# Nanobody interface with ribosomal RNA large subunit methyltransferase E

Target, ribosomal RNA large subunit methyltransferase E from a Deltaproteobacteria bacterium: MRDRRRDPYHRLARAEGFRARSAYKLAELDRRFGLLGRGDYVVELGAAPGGWLQIVLERVGPQGRAVGVDLTPITPLAAPNLYLLEADVREAATAQAILDHLGRHADVVLSDLAPKLTGVRARDETRSAALVETTLDLLPTLLRPGGRLLTKVFMGTDYEALLARLRRNFTEVKTTRAAATRPGSAELYAACIGHRYETGGSRKPSR

Starting nanobody (VHH), numbered sequentially along the chain: QVQLQESGGGLVQAGGSLRLSCAASGNTSGLKLMGWYRQAPGKEREFVAAIIDIGLTFYADSVKGRFTISRDNAKNTVYLQMNSLKPEDTAVYYCASLNTDYWGQGTQVTVSS

Predicted starting complex, target first:
């Protein structure tokens, strides 16, 4: 499930309307930043219930490919170039399973990962930052050089360090709010262009 | 600053068709995610369909295959074509901008058996 738990209207936006709002959010981000193109191979981390995958499939067309990954089942979409994995992005085997379905490194990685919130602000900020770090740790395996990342980010004590790491890994990093944001939402996204590996070539666990 | 006006409701026999229209006026530049909700007596308002400005559409399972949402950008109008109507489709239908939370006044649809 995408992180909509802070939205006071969550019940009214369940399942049916929620996917439309989620899809529109990605459509607007793509319009601004040029994230998705015809023929792209795309991975979405945290894909349930599948609103972003509908936009991805529309943008990449039949010559592209999409892999959606979530801990929970993703609502089925009928597309021959879509693969859905019920998996934990933190497990080492998950990155290889994604690559097996893609057949190559992705052109684009999309991450809408969010933690289950505890209600304790400092803990929730730390959990949110850890998910972004997990995404970054996967990029050498998943994302081609020159590729693009869109990831959910949150303001908090680790925000500037996360931005600094993103800027080390990408030639451009821009942050923005999504246009379909409900009243009272503080969701932010980082659009990152021009992937490059970190110096040293090793993968390190994030803190 | 935005007004949404529904039209096209009415009484129809089961199996029949209606087309609802939602005309938008005022500062319409931000109306990019448009949709229809409905509310039957004694029930909560429920999602019916939505369309985003790039043309992708979304439907509730209960109406998929029977209803079609579309938009005419030149007229700032969103349509809901309702085919194969059933008595359980009886409700007040509301047009909404889901990204800006503007709502119309509603139009009654009554499907008789």
């Amino acid at each position: 499930m995408r992180d909509r738990r802070r939205d006071p209207y969550h019940r009214l936006a369940r399942a049916e309307g929620f996917r439309a709002r989620s899809a529109y959010k990605l459509a607007e981000l793509d319009r601004r930043f040029g994230l998705l193109g015809r023929g792209d191979y795309v991975v979405e981390l945290g894909a349930a219930p599948g609103g972003w995958l509908q936009i991805v499939l529309e943008r990449v067309g039949p010559q592209g490919r999409a892999v959606g990954v979530d801990l929970t089942p993703i609502t089925p979409l009928a597309a021959p170039n879509l693969y859905l994995l019920e998996a934990d992005v933190r497990e080492a085997a998950t990155a290889q399973a994604i690559l097996d379905h893609l057949g190559r490194h992705a052109d684009v990685v999309l991450s809408d990962l969010a933690p289950k919130l505890t209600g304790v602000r400092a803990r929730d900020e730390t959990r949110s930052a850890a998910l972004v770090e997990t995404t970054l740790d996967l990029l050498p395996t998943l994302l081609r050089p020159g590729g693009r990342l869109l990831t959910k980010v949150f303001m908090g004590t680790d925000y500037e360090a996360l931005l600094a790491r993103l800027r080390r890994n990408f030639t451009e990093v821009k942050t923005t709010r999504a246009a379909a944001t409900r009243p009272g939402s503080a969701e932010l996204y980082a659009a990152c262009i021009g992937h490059r590996y970190e110096t040293g070539g090793s993968r390190k666990p994030s803190r | 600053q935005v007004q949404l006006q529904e039209s096209g409701g009415g009484l129809v026999q089961a199996g029949g068709s209606l087309r609802l229209s939602c005309a938008a006026s005022g500062n319409t530049s931000g109306l990019k995610l448009m949709g229809w909700y409905r509310q039957a007596p004694g029930k909560e308002r429920e999602f019916v369909a939505a369309i985003i400005d790039i043309g992708l559409t979304f439907y509730a399972d209960s109406v998929k295959g029977r209803f079609t949402i579309s938009r005419d950008n030149a007229k700032n109008t969103v349509y809901l074509q309702m085919n194969s109507l059933k008595p359980e489709d009886t409700a007040v239908y509301y047009c909404a901008s889901l990204n800006t939370d503007y709502w119309g006044q509603g139009t009654q649809v009554t499907v008789s058996s």

All structures and outcomes here were computed, and none comes from a binding measurement.

## CDR3 and the hydrophobic contacts around target R21 and Y24

The first variant carried L98M in the binder's CDR3, where the leucine made a backbone hydrogen bond to target R21. It was predicted to bind better than the starting design. Methionine kept the hydrogen bond and also packed against R21, probably because its flexible, unbranched chain could lie along the arginine. This variant became the template, the design on which further substitutions were made.

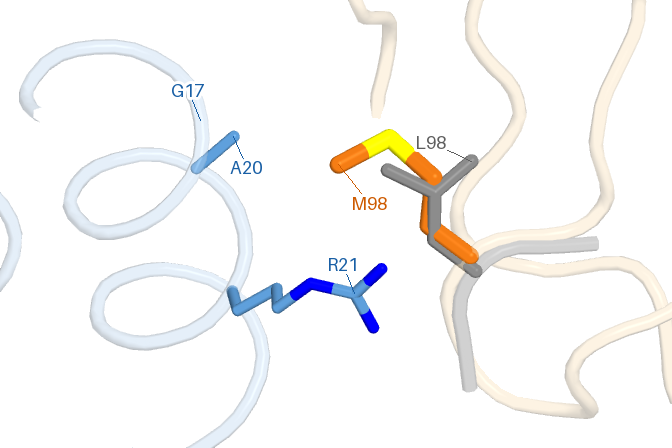
L98M beside target G17, A20 and R21, with the old side chain in gray, the new one in orange and target residues in blue. Here and below, any dashes link polar atoms that lie close in one sampled model; the text follows the consensus of the predictions, so the two can differ.

I52Y, I54N and F58E were made together in CDR2. Binder I52 had rested on target A23 and Y24, I54 had grazed R31, I55 and R59, and F58 had covered R19, A20, A23 and Q54. The predicted verdict was a greatly impaired binder, with no reliable placement on the target. Replacing a well-packed phenyl ring with a charge was a plausible cause, although the three effects could not be separated.

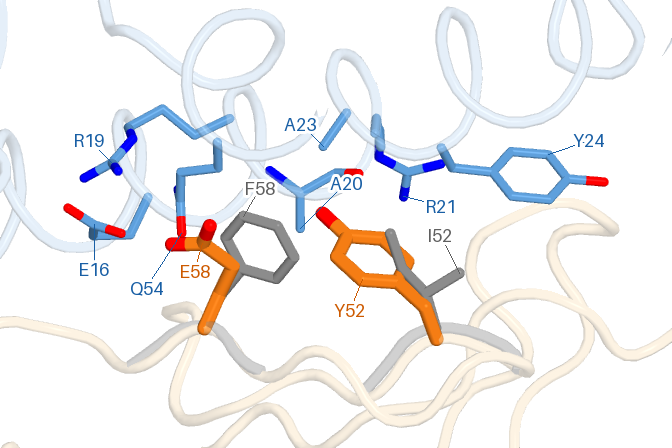
F58E and I52Y laid onto the template's pose, near target R19, A20, A23, Y24 and Q54.

The next variant paired L33E in CDR1 with M98Y. Binder L33 had sat against target A20, R21 and Y24, and M98 against R21. With these substitutions, the complex was expected to be far less stable than the template's. No dependable structure emerged. Glutamate may have been costly to bury in the leucine's place, and tyrosine may have been too rigid to follow R21.

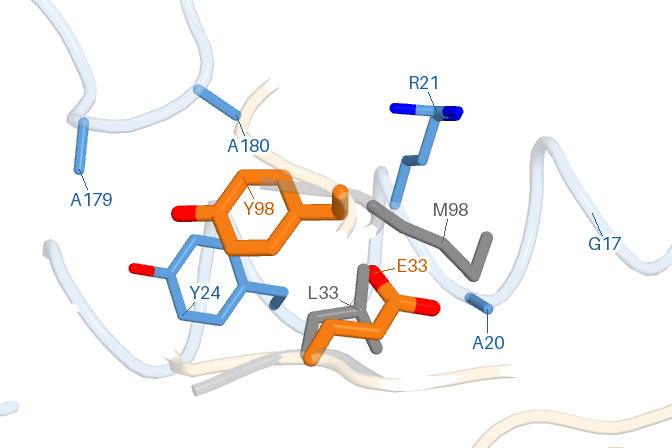
M98Y and L33E laid onto the template's pose, near target G17, A20, R21 and Y24.

I52W alone replaced the binder isoleucine that lay on target A23 and Y24. The variant was predicted to bind far worse, and its contacts could not be assigned. The indole ring was probably too large for the space against this target helix.

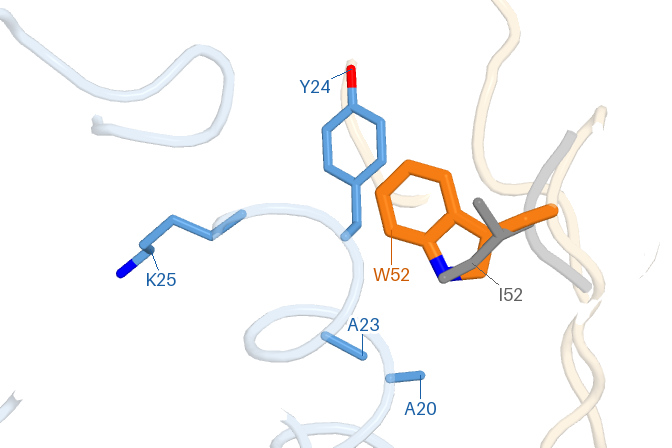
I52W superimposed on the template's pose, with target A20, A23, Y24 and K25.

L56N and M98E changed the binder leucine touching target I55 and the methionine alongside target R21. The prediction was a severely impaired binder with no settled orientation. Although glutamate can pair with arginine, both substitutions exchanged nonpolar packing surface for polar groups, which may have outweighed any attraction.

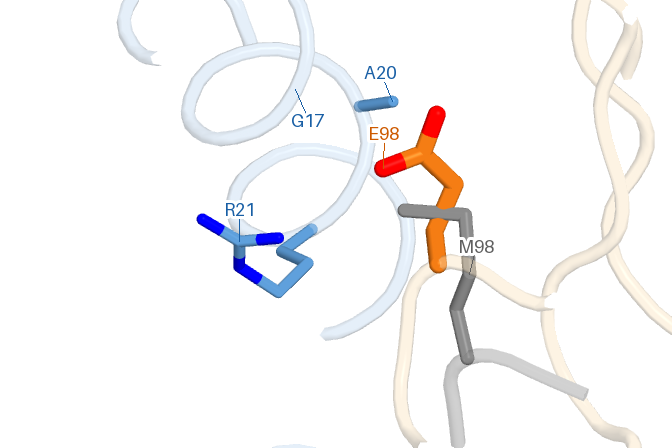
M98E with target G17, A20 and R21.

L33V came with I54R. Binder L33 had contacted target A20, R21 and Y24, while I54 had only brushed R31, I55 and R59. The complex was predicted to be much less stable, and its geometry was uncertain. Valine may have been too short to fill the leucine's place, or the new arginine may have been repelled by target R31 and R59.

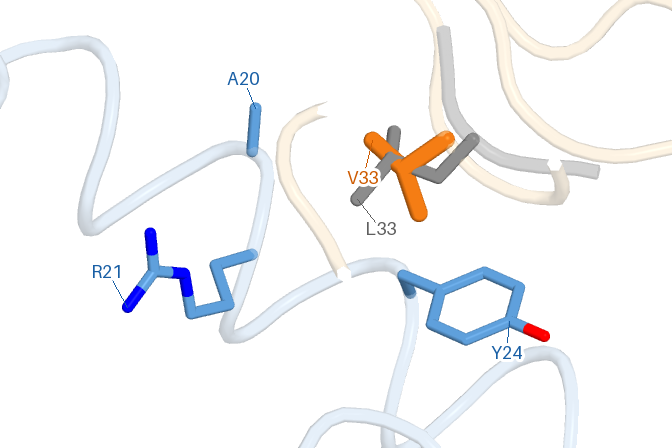
L33V with target A20, R21 and Y24.

## The CDR2 edge and the contact with target R21

Y59E, made on the template carrying only L98M, replaced a binder tyrosine in marginal contact with target E16. This variant was predicted to bind better. The glutamate only just reached target R19, so direct contacts did not explain the gain, though a loose attraction to that arginine was possible. Y59E joined the template.

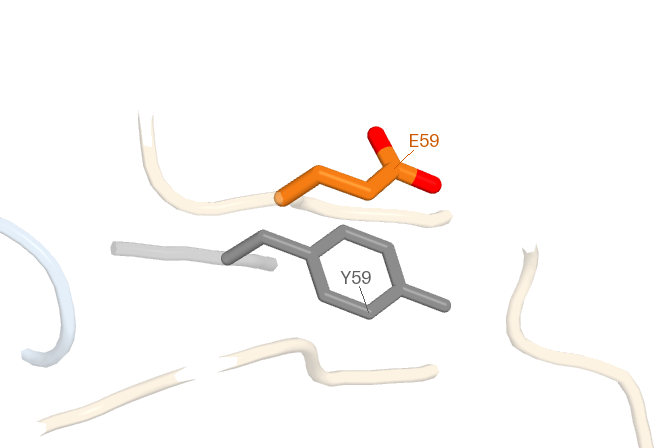
Y59E, with no target residue close enough to be drawn.

M98I replaced the binder methionine that packed against target R21 and hydrogen-bonded to it through the backbone. The computed verdict was a greatly impaired binder. Isoleucine lost the hydrogen bond and scarcely met R21. Since leucine and methionine had both supported that bond, branching next to the backbone was a likelier problem than hydrophobicity.

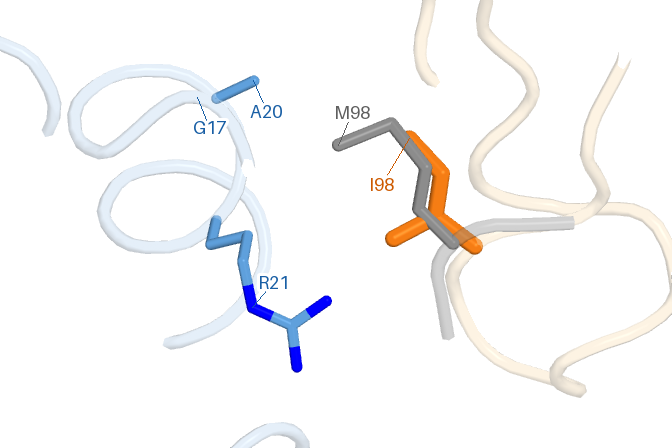
M98I with target G17, A20 and R21.

## The surroundings of target Y24 and A20

K32W, L56H and N99Y altered all three binder loops. K32 had leaned on target Y24 and formed a salt bridge with target E28, close to the like charge of R31. Binder L56 had touched target Q54 and I55, and N99 had both packed against and hydrogen-bonded to target Y24. The resulting complex was expected to be far less stable and could not be modelled with confidence. Two new aromatic rings may have crowded Y24, and losing the salt bridge or the leucine's packing could have contributed.

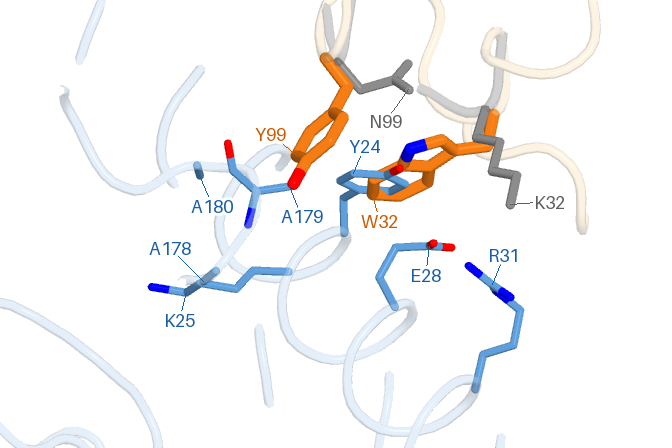
K32W and N99Y laid onto the template's pose, near target Y24, K25, E28 and R31.

A50K lengthened a CDR2 alanine that lightly touched target A20. Predicted binding was far worse, and no clear binding mode was found. The alanine's slight contact probably concealed a tight space, with little room for a long, charged side chain.

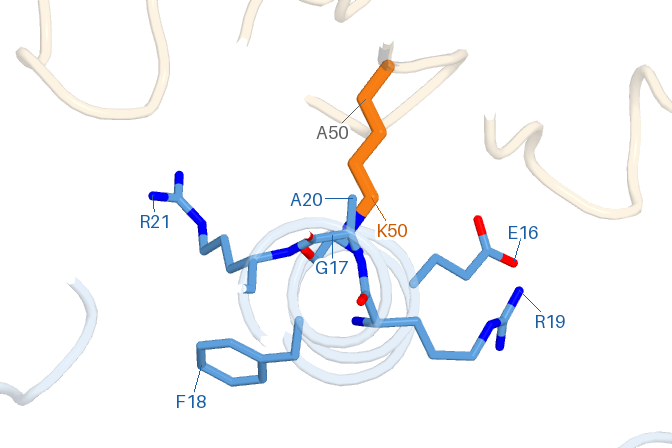
A50K superimposed on the template's pose, with target residues E16 through R21.

L33W, F58Q and N99W were combined next. Binder L33 had rested on target A20, R21 and Y24, F58 on R19, A20, A23 and Q54, and N99 on Y24, to which it also hydrogen-bonded. The variant was predicted to be a much poorer binder, and its position on the target was unresolved. The tryptophans may have overfilled the area around Y24, while glutamine probably could not replace the phenyl ring's broad surface.

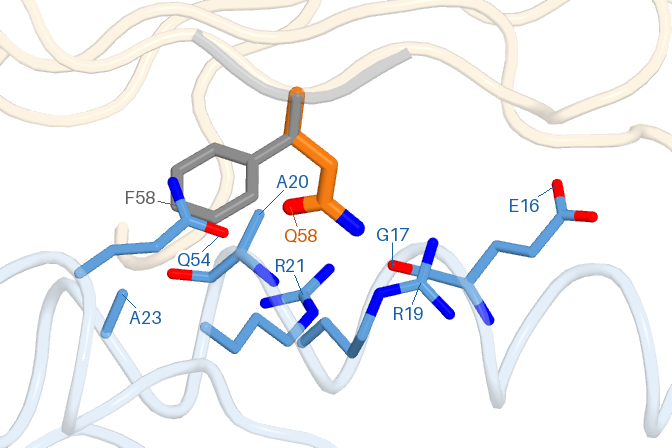
F58Q laid onto the template's pose, near target E16, R19, A20, A23 and Q54.

A50Y put an aromatic ring in place of the binder alanine bordering target A20. The complex was computed to be far less stable, with no trustworthy arrangement of the partners. As both lysine and uncharged tyrosine had fared badly here, size seemed the common cause.

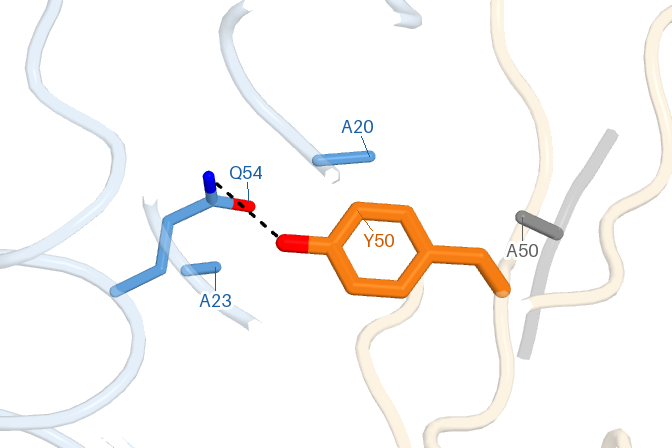
A50Y with target A20, A23 and Q54.

## CDR1 and CDR2 along the target helices

K32I, I54M and L56I were added to the template carrying L98M and Y59E. Binder K32 had contacted target Y24 and E28 while lying near R31, I54 had skimmed target I55, E58 and R59, and L56 had packed against target Q54 and I55. The variant was predicted to bind better and became the template.

Binder I32 kept the Y24 contact, giving up both the salt bridge and the like charge near R31. M54 had no consistent partner, while I56 reached target E58 as well as Q54 and I55. The nanobody also shifted, so that its Y37 hydrogen-bonded to target R21, its F58 met target E16 and its A60 met target A13. The gain may have come from this reseating and from relieved repulsion, but no single substitution could be credited.

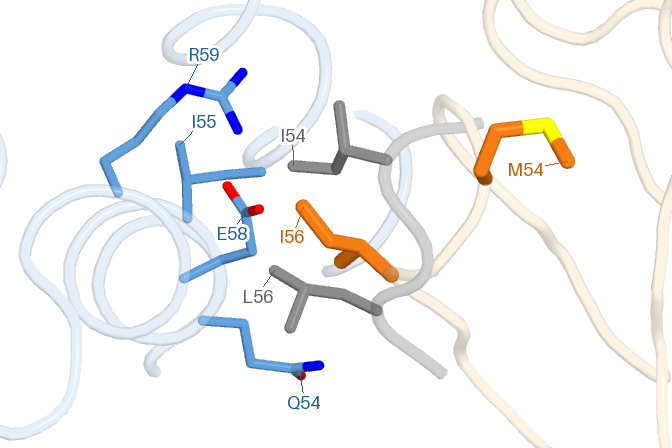
L56I and I54M with target Q54, I55, E58 and R59.

I52L and E59S changed the binder isoleucine on target A23 and Y24 and the glutamate that now grazed target E16. The predicted verdict was an improved binder, and both substitutions were carried forward. L52 packed against Y24, and S59 made a backbone hydrogen bond to E16. Removing a negative charge may have let the loop approach E16, while leucine preserved an aliphatic contact of similar size. Neither substitution was tested alone.

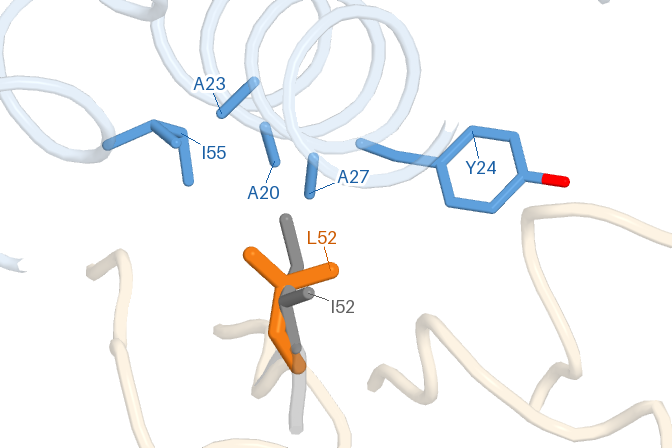
I52L with target A20, A23, Y24, A27 and I55.

I32M, A50L and L52M replaced the binder isoleucine and leucine lying against target Y24, along with the alanine at the edge of target A20. The complex was expected to be far less stable, and no convincing docking remained. Extra bulk at position 50 would fit the lysine and tyrosine results, although the two methionines could also have loosened the packing around Y24.

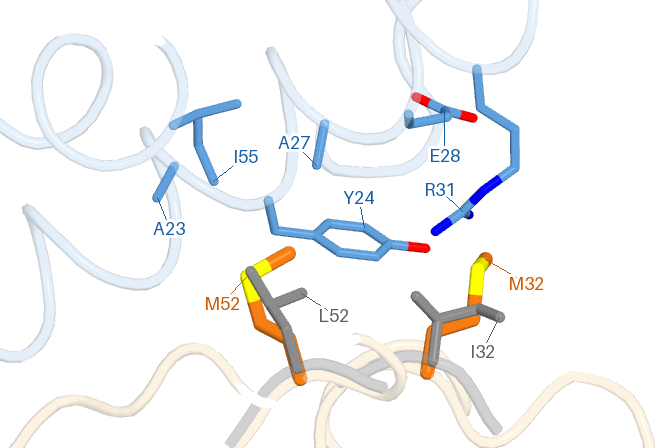
L52M and I32M near target A23, Y24, A27, E28 and R31.

## The whole interface

The best design carried K32I, I52L, I54M, L56I, Y59S and L98M. It had a confidently modelled interface and was predicted to bind far better than the starting nanobody.

Final sequence: QVQLQESGGGLVQAGGSLRLSCAASGNTSGLILMGWYRQAPGKEREFVAAILDMGITFSADSVKGRFTISRDNAKNTVYLQMNSLKPEDTAVYYCASMNTDYWGQGTQVTVSS

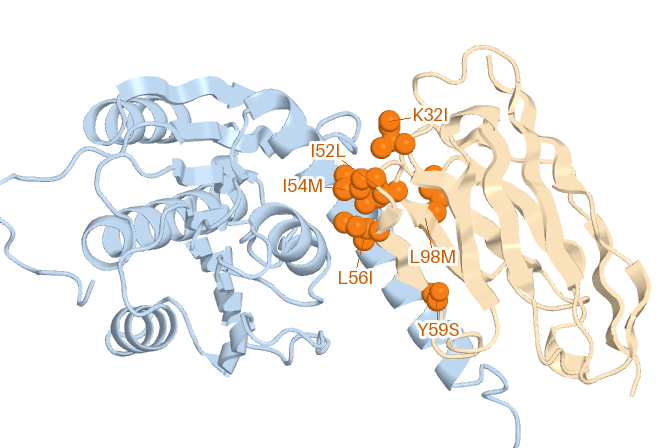
The final complex, with the target in pale blue, the binder in pale orange and side chains that differ from the start as orange spheres.

The predictions favored medium-sized aliphatic side chains at binder positions 32, 33 and 52, gathered with N99 around target Y24. They also favored an aromatic F58 across target R19, A20 and A23, an aliphatic residue at binder position 56 against target Q54 and I55, and a flexible M98 that packed along target R21 while keeping its backbone hydrogen bond. The evidence for binder positions 32, 33, 56, 58 and 99 came only from combined substitutions.

Polar contacts completed the modelled interface. Binder Y37 and S59 hydrogen-bonded to target R21 and E16, and binder E44 and D53 formed salt bridges with target R14 and R31, respectively. Binder position 59 accepted quite different side chains, and M54 ended up against target R59.

The clearest things to avoid, according to the predictions, were a large side chain in place of binder A50, tryptophan at position 52 and isoleucine at position 98. Variants that put polar or charged groups in place of binder L33, L56 or F58 also fared badly, though always alongside other substitutions.